# A minibinder against a YCII-related domain

The target was a YCII-related domain-containing protein, and the sequence used may be a single domain of it. Its site combined a helical stretch, bearing both nonpolar and charged side chains, with neighbouring strands and a loop.

Target sequence: MFVITLRFADKTKAPQFMDGHNAWIKRGFDDGVFLLVGSLQPNAGGAILAHNASPEEIEVRVQEDPFVAEGVVDAEILVSSPGRTDERFDFLKA

Starting minibinder, 93 residues: GPLTLDVLREVNGKSTRAHASLEYDEDSERYIFSVFMIDEDEDVFHAEIDAPSPEALIALVQARAEAELDEEEQELVMEMLEELLERLEEANS

Predicted starting complex, target first:
């Protein structure tokens, strides 16, 4: 499981690359990799929970985000091994 | 693909750019709205919100805007959402 933060760096570029960023988010969900996408409060960027990929595959995927490629955000990828979960998230242990 | 709207408007006396998109995703059966708003002081609002219906989407977006934005900023966000919802309905008719 992965916790990904996308913190604004050059946020003035965000409108220009937002459509590509949203398409990238959709591909992450469509591919079964992204579980949750939301905002870092207060307005500091985005956060993603991801699974079903290797650390190497996640790194490649994150670099494909136009926000990352164009310096709109700085990305951090935290690798977490699921231990205890709510029953609705038992699939993370498989 | 998604319907988009990009505006440049004076909000609270500051030049403000906002970009919004709206899509109905048939796989998840949800309306997906995203918005990014930035003013000349680089103060930012952004959100991505999904909902099963236009009415539920409006309520969720309004609640987020009320929590984080002043009245003039809220009006811009809700105006963009309503315009995109109208365009989506017309495209499907």

The binder faced this site mainly with its second, third and fourth strands. Every structure and every effect on binding described here was predicted by computer, not measured. Each candidate was made from the best design so far, called the reference, and compared with it; edits were carried forward only when a candidate came out ahead.

## The patch around target Pro15 and the fourth strand

The first candidate, with histidine in place of Arg17 and leucine in place of Phe36, came out about level in the prediction. On the second strand, His17 rested against target Pro15 as arginine had. On the third, Leu36 kept the ring's contacts with target Phe8, Ala14, Pro15 and Met18 but lost Lys11. A smaller hydrocarbon side chain apparently covered this largely nonpolar patch well enough.

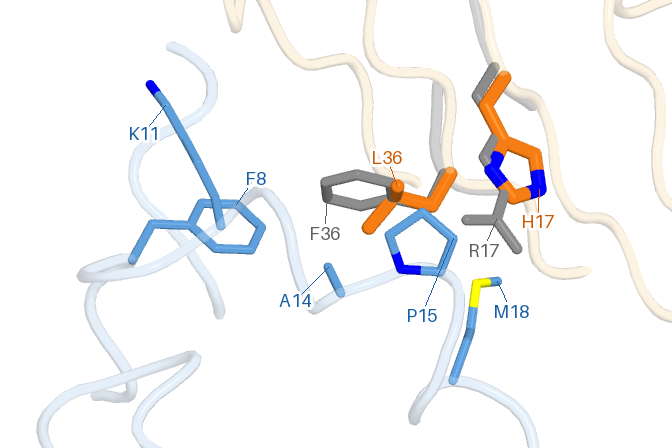
Leucine in place of Phe36 and histidine in place of Arg17, with old side chains gray, new ones orange, and target residues including Phe8, Pro15 and Met18 blue. Throughout, dashed lines are the polar contacts of just the one model drawn; a bond that most other predictions lack is treated as absent in the text.

With phenylalanine in place of Arg17, tryptophan in place of Phe36 and glycine in place of Glu68, the next candidate fell far behind in the prediction. It could not be placed reliably on the target. Tryptophan may have been too bulky for the patch, and glycine removed a first-helix side chain that had hydrogen-bonded to target Gln41, but the effects could not be separated.

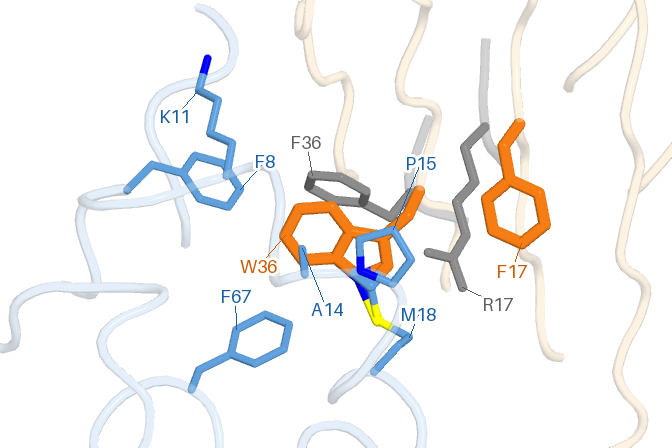
Tryptophan in place of Phe36 and phenylalanine in place of Arg17, with target Phe8, Pro15, Met18 and Phe67.

Asparagine in place of His46 and leucine in place of Ala91 left the design behind in the prediction. On the fourth strand, His46 had lain against target Phe8, Ser39, Asn43 and Gly45, hydrogen-bonding to Ser39 and the Gly45 backbone. Asn46 made only a backbone hydrogen bond to target Asn43, and binder Ser21 and Glu68 lost their hydrogen bonds. Position 91, in the second helix, had no lasting target contact either way, making position 46 the likelier cause.

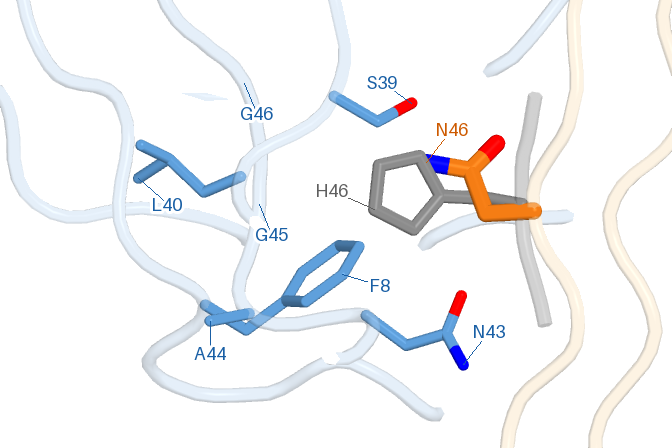
Asparagine in place of His46, with target Phe8, Ser39, Asn43 and Gly45.

A candidate with tryptophan in place of Phe36 and threonine in place of Val44 came out far behind in the prediction, without a dependable binding arrangement. Val44, on the fourth strand, had touched target Phe8, Lys11 and Asn43. Threonine has a similar shape but would bring a hydroxyl to that partly nonpolar surface. Tryptophan's recurrence suggested crowding at position 36 without proving it.

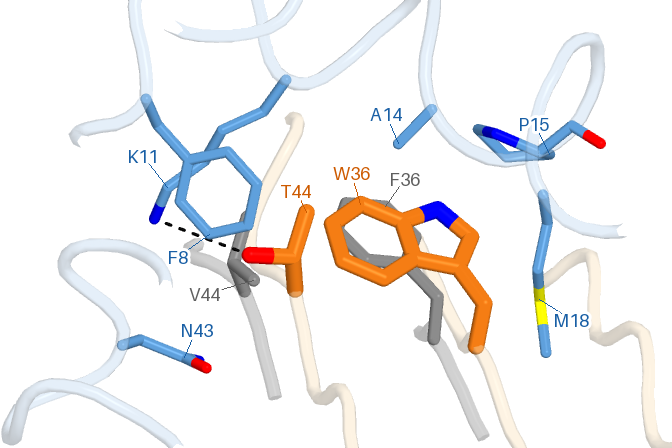
Tryptophan in place of Phe36 and threonine in place of Val44, with target Phe8, Lys11, Met18 and Asn43.

Serine in place of Phe36, together with glutamate in place of Arg64, also ended far behind in the prediction. No trustworthy complex emerged. Arg64, in the first helix, had only grazed target Ser39 and Gln41. A small polar serine probably left the nonpolar patch uncovered, although the charge reversal may have contributed.

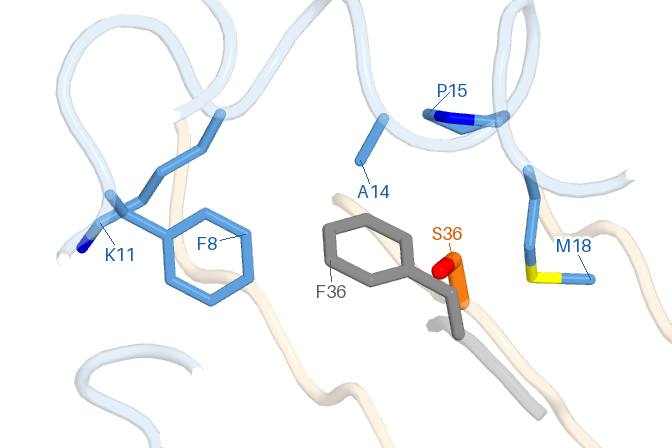
Serine in place of Phe36, with target Phe8, Ala14, Pro15 and Met18.

Valine in place of Leu3, histidine in place of Arg17 and glutamine in place of His46 came out roughly even with the reference in the prediction. Position 3, on the first strand, made no steady contact, while His17 touched target Pro15 and Gln16. Gln46 gave up histidine's contacts and merely brushed target Asn43. The binder shifted, bringing its Thr4 and His19 against target Asp19 and its Ile38 against target Pro15, while its Asp25 lost a salt bridge to target Lys26. The new packing may have offset the losses.

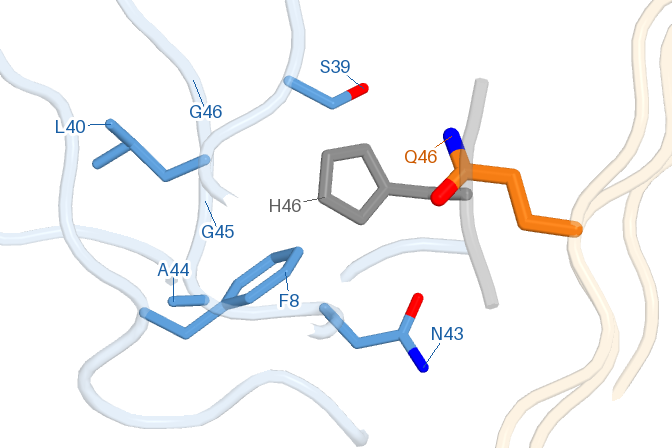
Glutamine in place of His46, with target Phe8, Ser39, Asn43 and Gly45.

The candidate carrying asparagine in place of Phe36, aspartate in place of Glu42 and arginine in place of Ala47 finished far behind in the prediction, its position on the target uncertain. On the fourth strand, Glu42 had leaned on target Thr12 and made a backbone hydrogen bond to target Lys11, while Ala47 had scarcely reached target Ser39. A polar amide at position 36 plausibly suited the nonpolar patch poorly, though no edit was isolated.

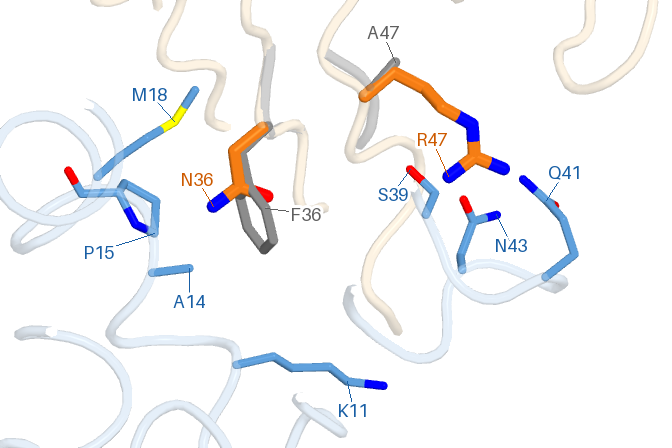
Asparagine in place of Phe36 and arginine in place of Ala47, overlaid on the reference's pose, with target Pro15, Met18, Ser39 and Gln41.

## The helical face and the surface near target Phe8

Arginine in place of Asp27 and phenylalanine in place of His46 came out ahead in the prediction. In a binder loop, Asp27 had sat near the like charge of target Asp30; arginine packed against that residue, formed a salt bridge with it and hydrogen-bonded to its backbone. Phe46 lacked histidine's polar ring atoms but still lay against target Phe8 and Gly45, with backbone hydrogen bonds to target Ser39 and Asn43. Charge pairing, a more hydrophobic ring or both may have helped. This candidate became the reference.

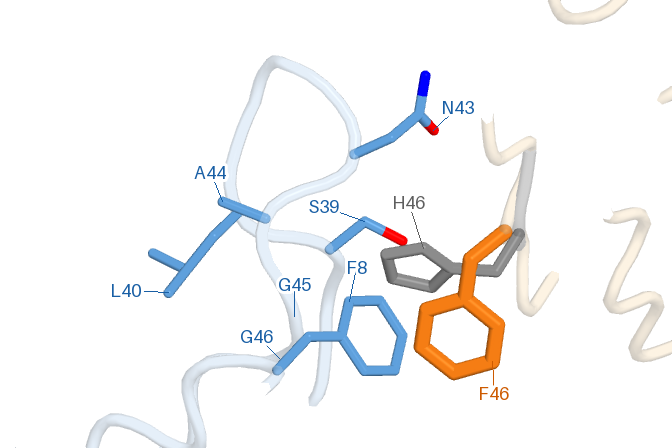
Phenylalanine in place of His46, with target Phe8, Ser39, Asn43 and Gly45.

Tryptophan in place of His19, asparagine in place of Ser21 and serine in place of Glu42 put the next candidate far behind in the prediction. It had no reliable fit to examine. On the second strand, His19 had packed against target Pro15 and Met18 and hydrogen-bonded to target Asp19, while Ser21 had lightly touched target Asn22. The larger tryptophan may have been unable to fill both of histidine's roles.

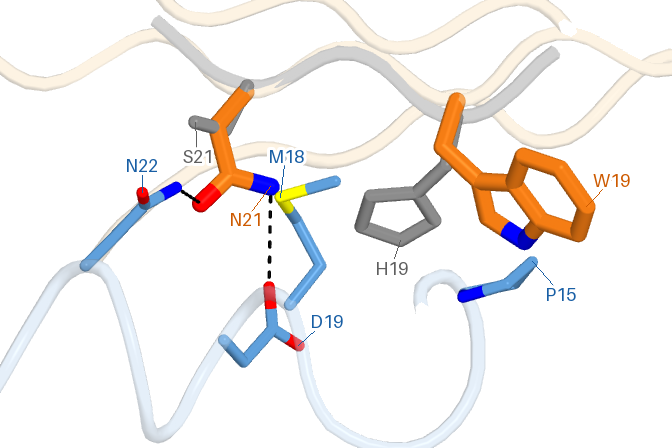
Tryptophan in place of His19 and asparagine in place of Ser21, with target Pro15, Met18, Asp19 and Asn22.

With leucine in place of Ser21 and alanine in place of Val44, the design came out behind in the prediction. Leu21 gained packing against target Met18, Asp19 and Asn22. Ala44 retained the backbone hydrogen bond to target Asn43 but lost valine's packing there and on target Lys11, and binder Phe46 left target Gly45. Either these losses outweighed the gain, or position 21 preferred a small side chain.

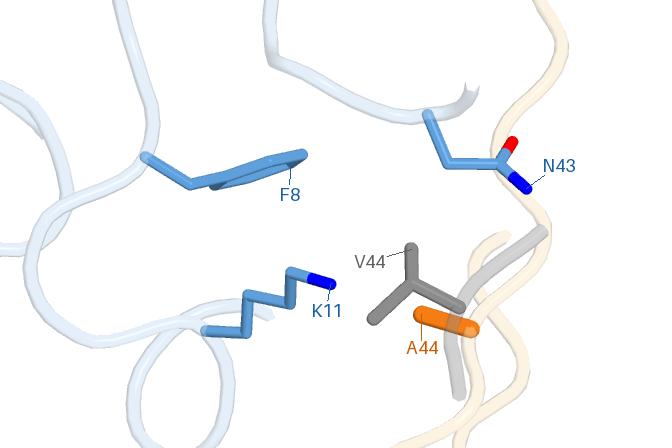
Alanine in place of Val44, with target Phe8, Lys11 and Asn43.

## The region around target Ile25

Proline in place of Asp25, tyrosine in place of Phe45 and glutamine in place of Ala47 landed far behind in the prediction, with no convincing placement. Asp25 had formed a salt bridge with target Lys26, whereas binder Phe45 and Ala47 had only skimmed target Asn43 and Ser39, respectively. Proline removed the charge and, lacking a backbone amide hydrogen, may have disturbed the second strand. The other edits could not be excluded as causes.

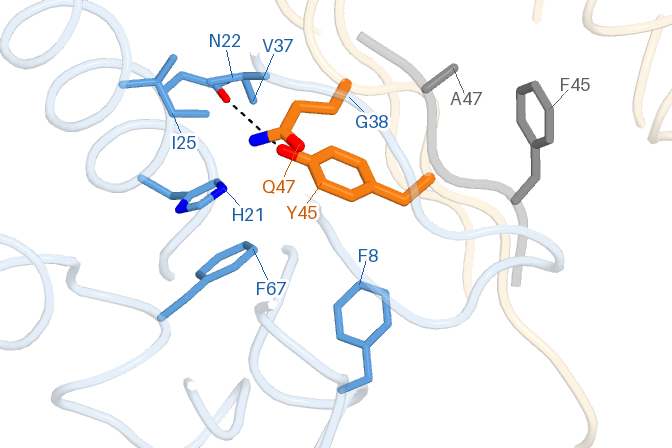
Tyrosine in place of Phe45 and glutamine in place of Ala47, with target Phe8, Ile25, Val37 and Phe67.

Alanine in place of Arg9, isoleucine in place of Val35 and histidine in place of Glu48 came out far ahead in the prediction. Position 9, on the first strand, had no steady target contact, and position 35, on the third, stayed at the fringe of target Met18. On the fourth strand, Glu48 had hardly reached target Asn22, Ile25, Val37 and Ser39, but His48 settled against Ile25. Binder Phe46 also gained target Met18 and Phe67, while Arg27 lost its hydrogen bond to the target backbone. Exchanging a carboxylate for a ring beside nonpolar residues may have seated the strand better, though indirect effects of the other edits remained possible. All three passed into the new reference.

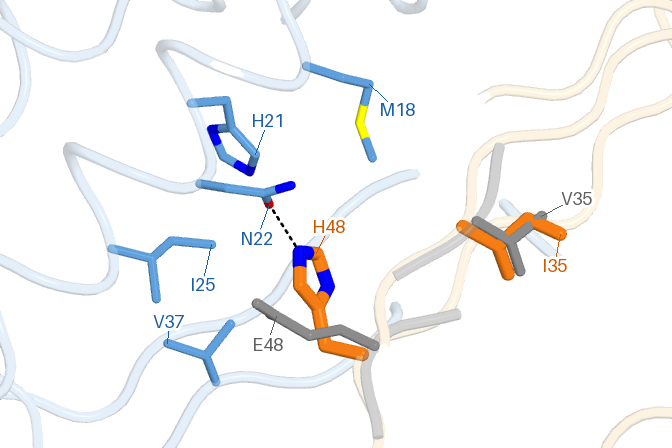
Histidine in place of Glu48 and isoleucine in place of Val35, with target Met18, Asn22, Ile25 and Val37.

## The nonpolar centre and its polar rim

The candidate with tyrosine in place of Phe36, arginine in place of Val44 and isoleucine in place of Phe46 dropped far behind in the prediction. Its docking was unresolved. The replaced residues had all touched target Phe8, so adding a hydroxyl, a charge and a branched side chain together probably disrupted this nonpolar cluster.

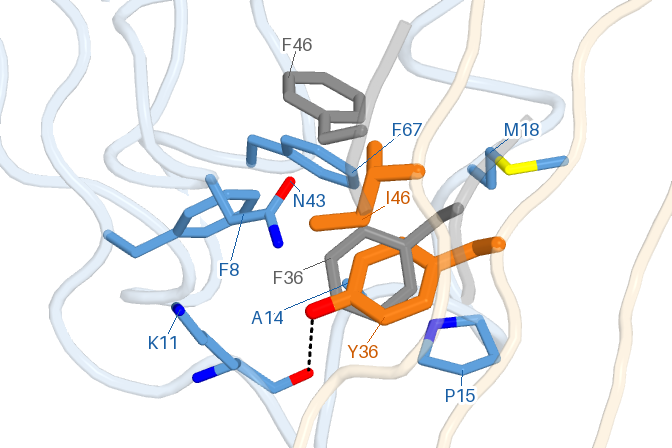
Tyrosine in place of Phe36 and isoleucine in place of Phe46, with target Phe8, Met18, Asn43 and Phe67.

Histidine in place of Arg17 and leucine in place of Phe36, repeated on this reference, came out about level in the prediction. His17 kept its contact with target Pro15, and Leu36 again covered target Phe8, Ala14, Pro15 and Met18 without reaching Lys11. Binder Ile38 moved its packing from target Thr12 to Pro15, and binder Ser34 lost its hydrogen bond to target Asn22. An aromatic ring at position 36 again seemed unnecessary.

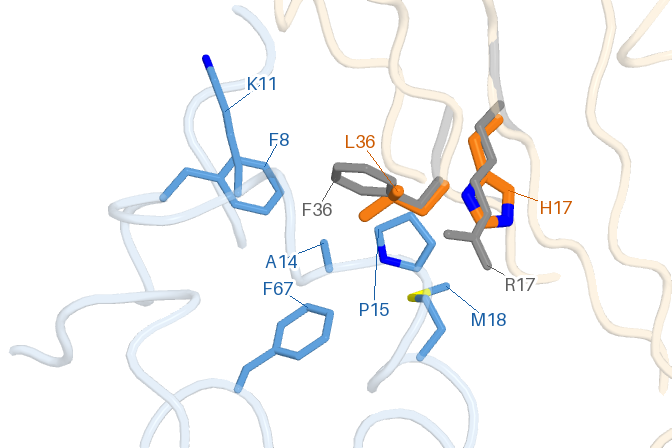
Leucine in place of Phe36 and histidine in place of Arg17, with target Phe8, Pro15, Met18 and Phe67.

Asparagine in place of Ser21 and serine in place of Glu42 fell behind in the prediction. Asn21 kept serine's hydrogen bond to target Asn22 and added another to target Asp19. Ser42 held the backbone bond to target Lys11 but no longer touched target Thr12, and binder Ile38, Val44 and Phe46 each lost some packing, which the added bond apparently did not repay. The larger drop when these edits accompanied Trp19 pointed to that tryptophan, although the reference had since changed.

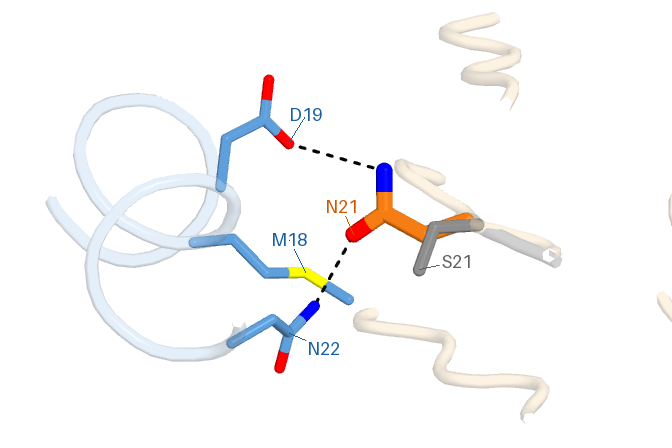
Asparagine in place of Ser21, with target Met18, Asp19 and Asn22.

A candidate with aspartate in place of Arg27, serine in place of Phe46 and asparagine in place of Glu68 came out about even in the prediction. Asp27 again faced the like charge of target Asp30. Ser46 lost the ring's packing against target Phe8, Met18, Gly45 and Phe67, and Asn68 lost glutamate's hydrogen bonds to target Gln41 and Asn43. The contacts did not explain why these losses were tolerated.

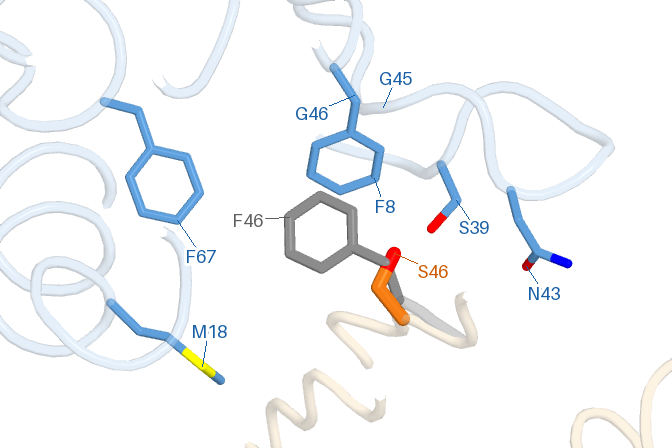
Serine in place of Phe46, with target Phe8, Met18, Gly45 and Phe67.

## The whole interface

The best design carried Ala9, Arg27, Ile35, Phe46 and His48. It came out far ahead of the start in the prediction, with a confidently modelled interface.

Final sequence: GPLTLDVLAEVNGKSTRAHASLEYDERSERYIFSIFMIDEDEDVFFAHIDAPSPEALIALVQARAEAELDEEEQELVMEMLEELLERLEEANS

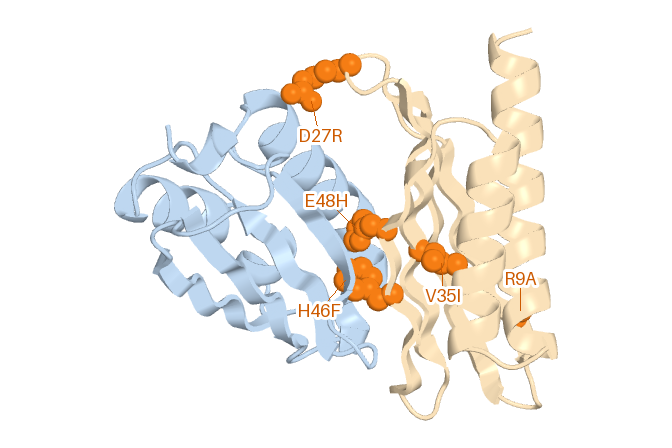
The final complex, with the target pale blue, the binder pale orange and side chains that differ from the start as orange spheres.

The predictions favored a nonpolar centre over target Phe8, Ala14, Pro15 and Met18, with phenylalanine or leucine at binder position 36 and valine at 44. Histidine at 48, against target Ile25, accompanied the largest gain, alongside Ala9 and Ile35. Phenylalanine at 46 and arginine at 27 were favored as a pair, though neither appeared indispensable. Around the rim, the favored designs kept binder His19, a small Ser21, Asp25 opposite target Lys26, and Glu42 against target Thr12.

The predictions disfavored candidates with tryptophan or polar side chains at binder position 36, alanine, threonine or arginine at 44, tryptophan at 19, or proline at 25. Each of these came with other edits, so its individual cost remained an inference.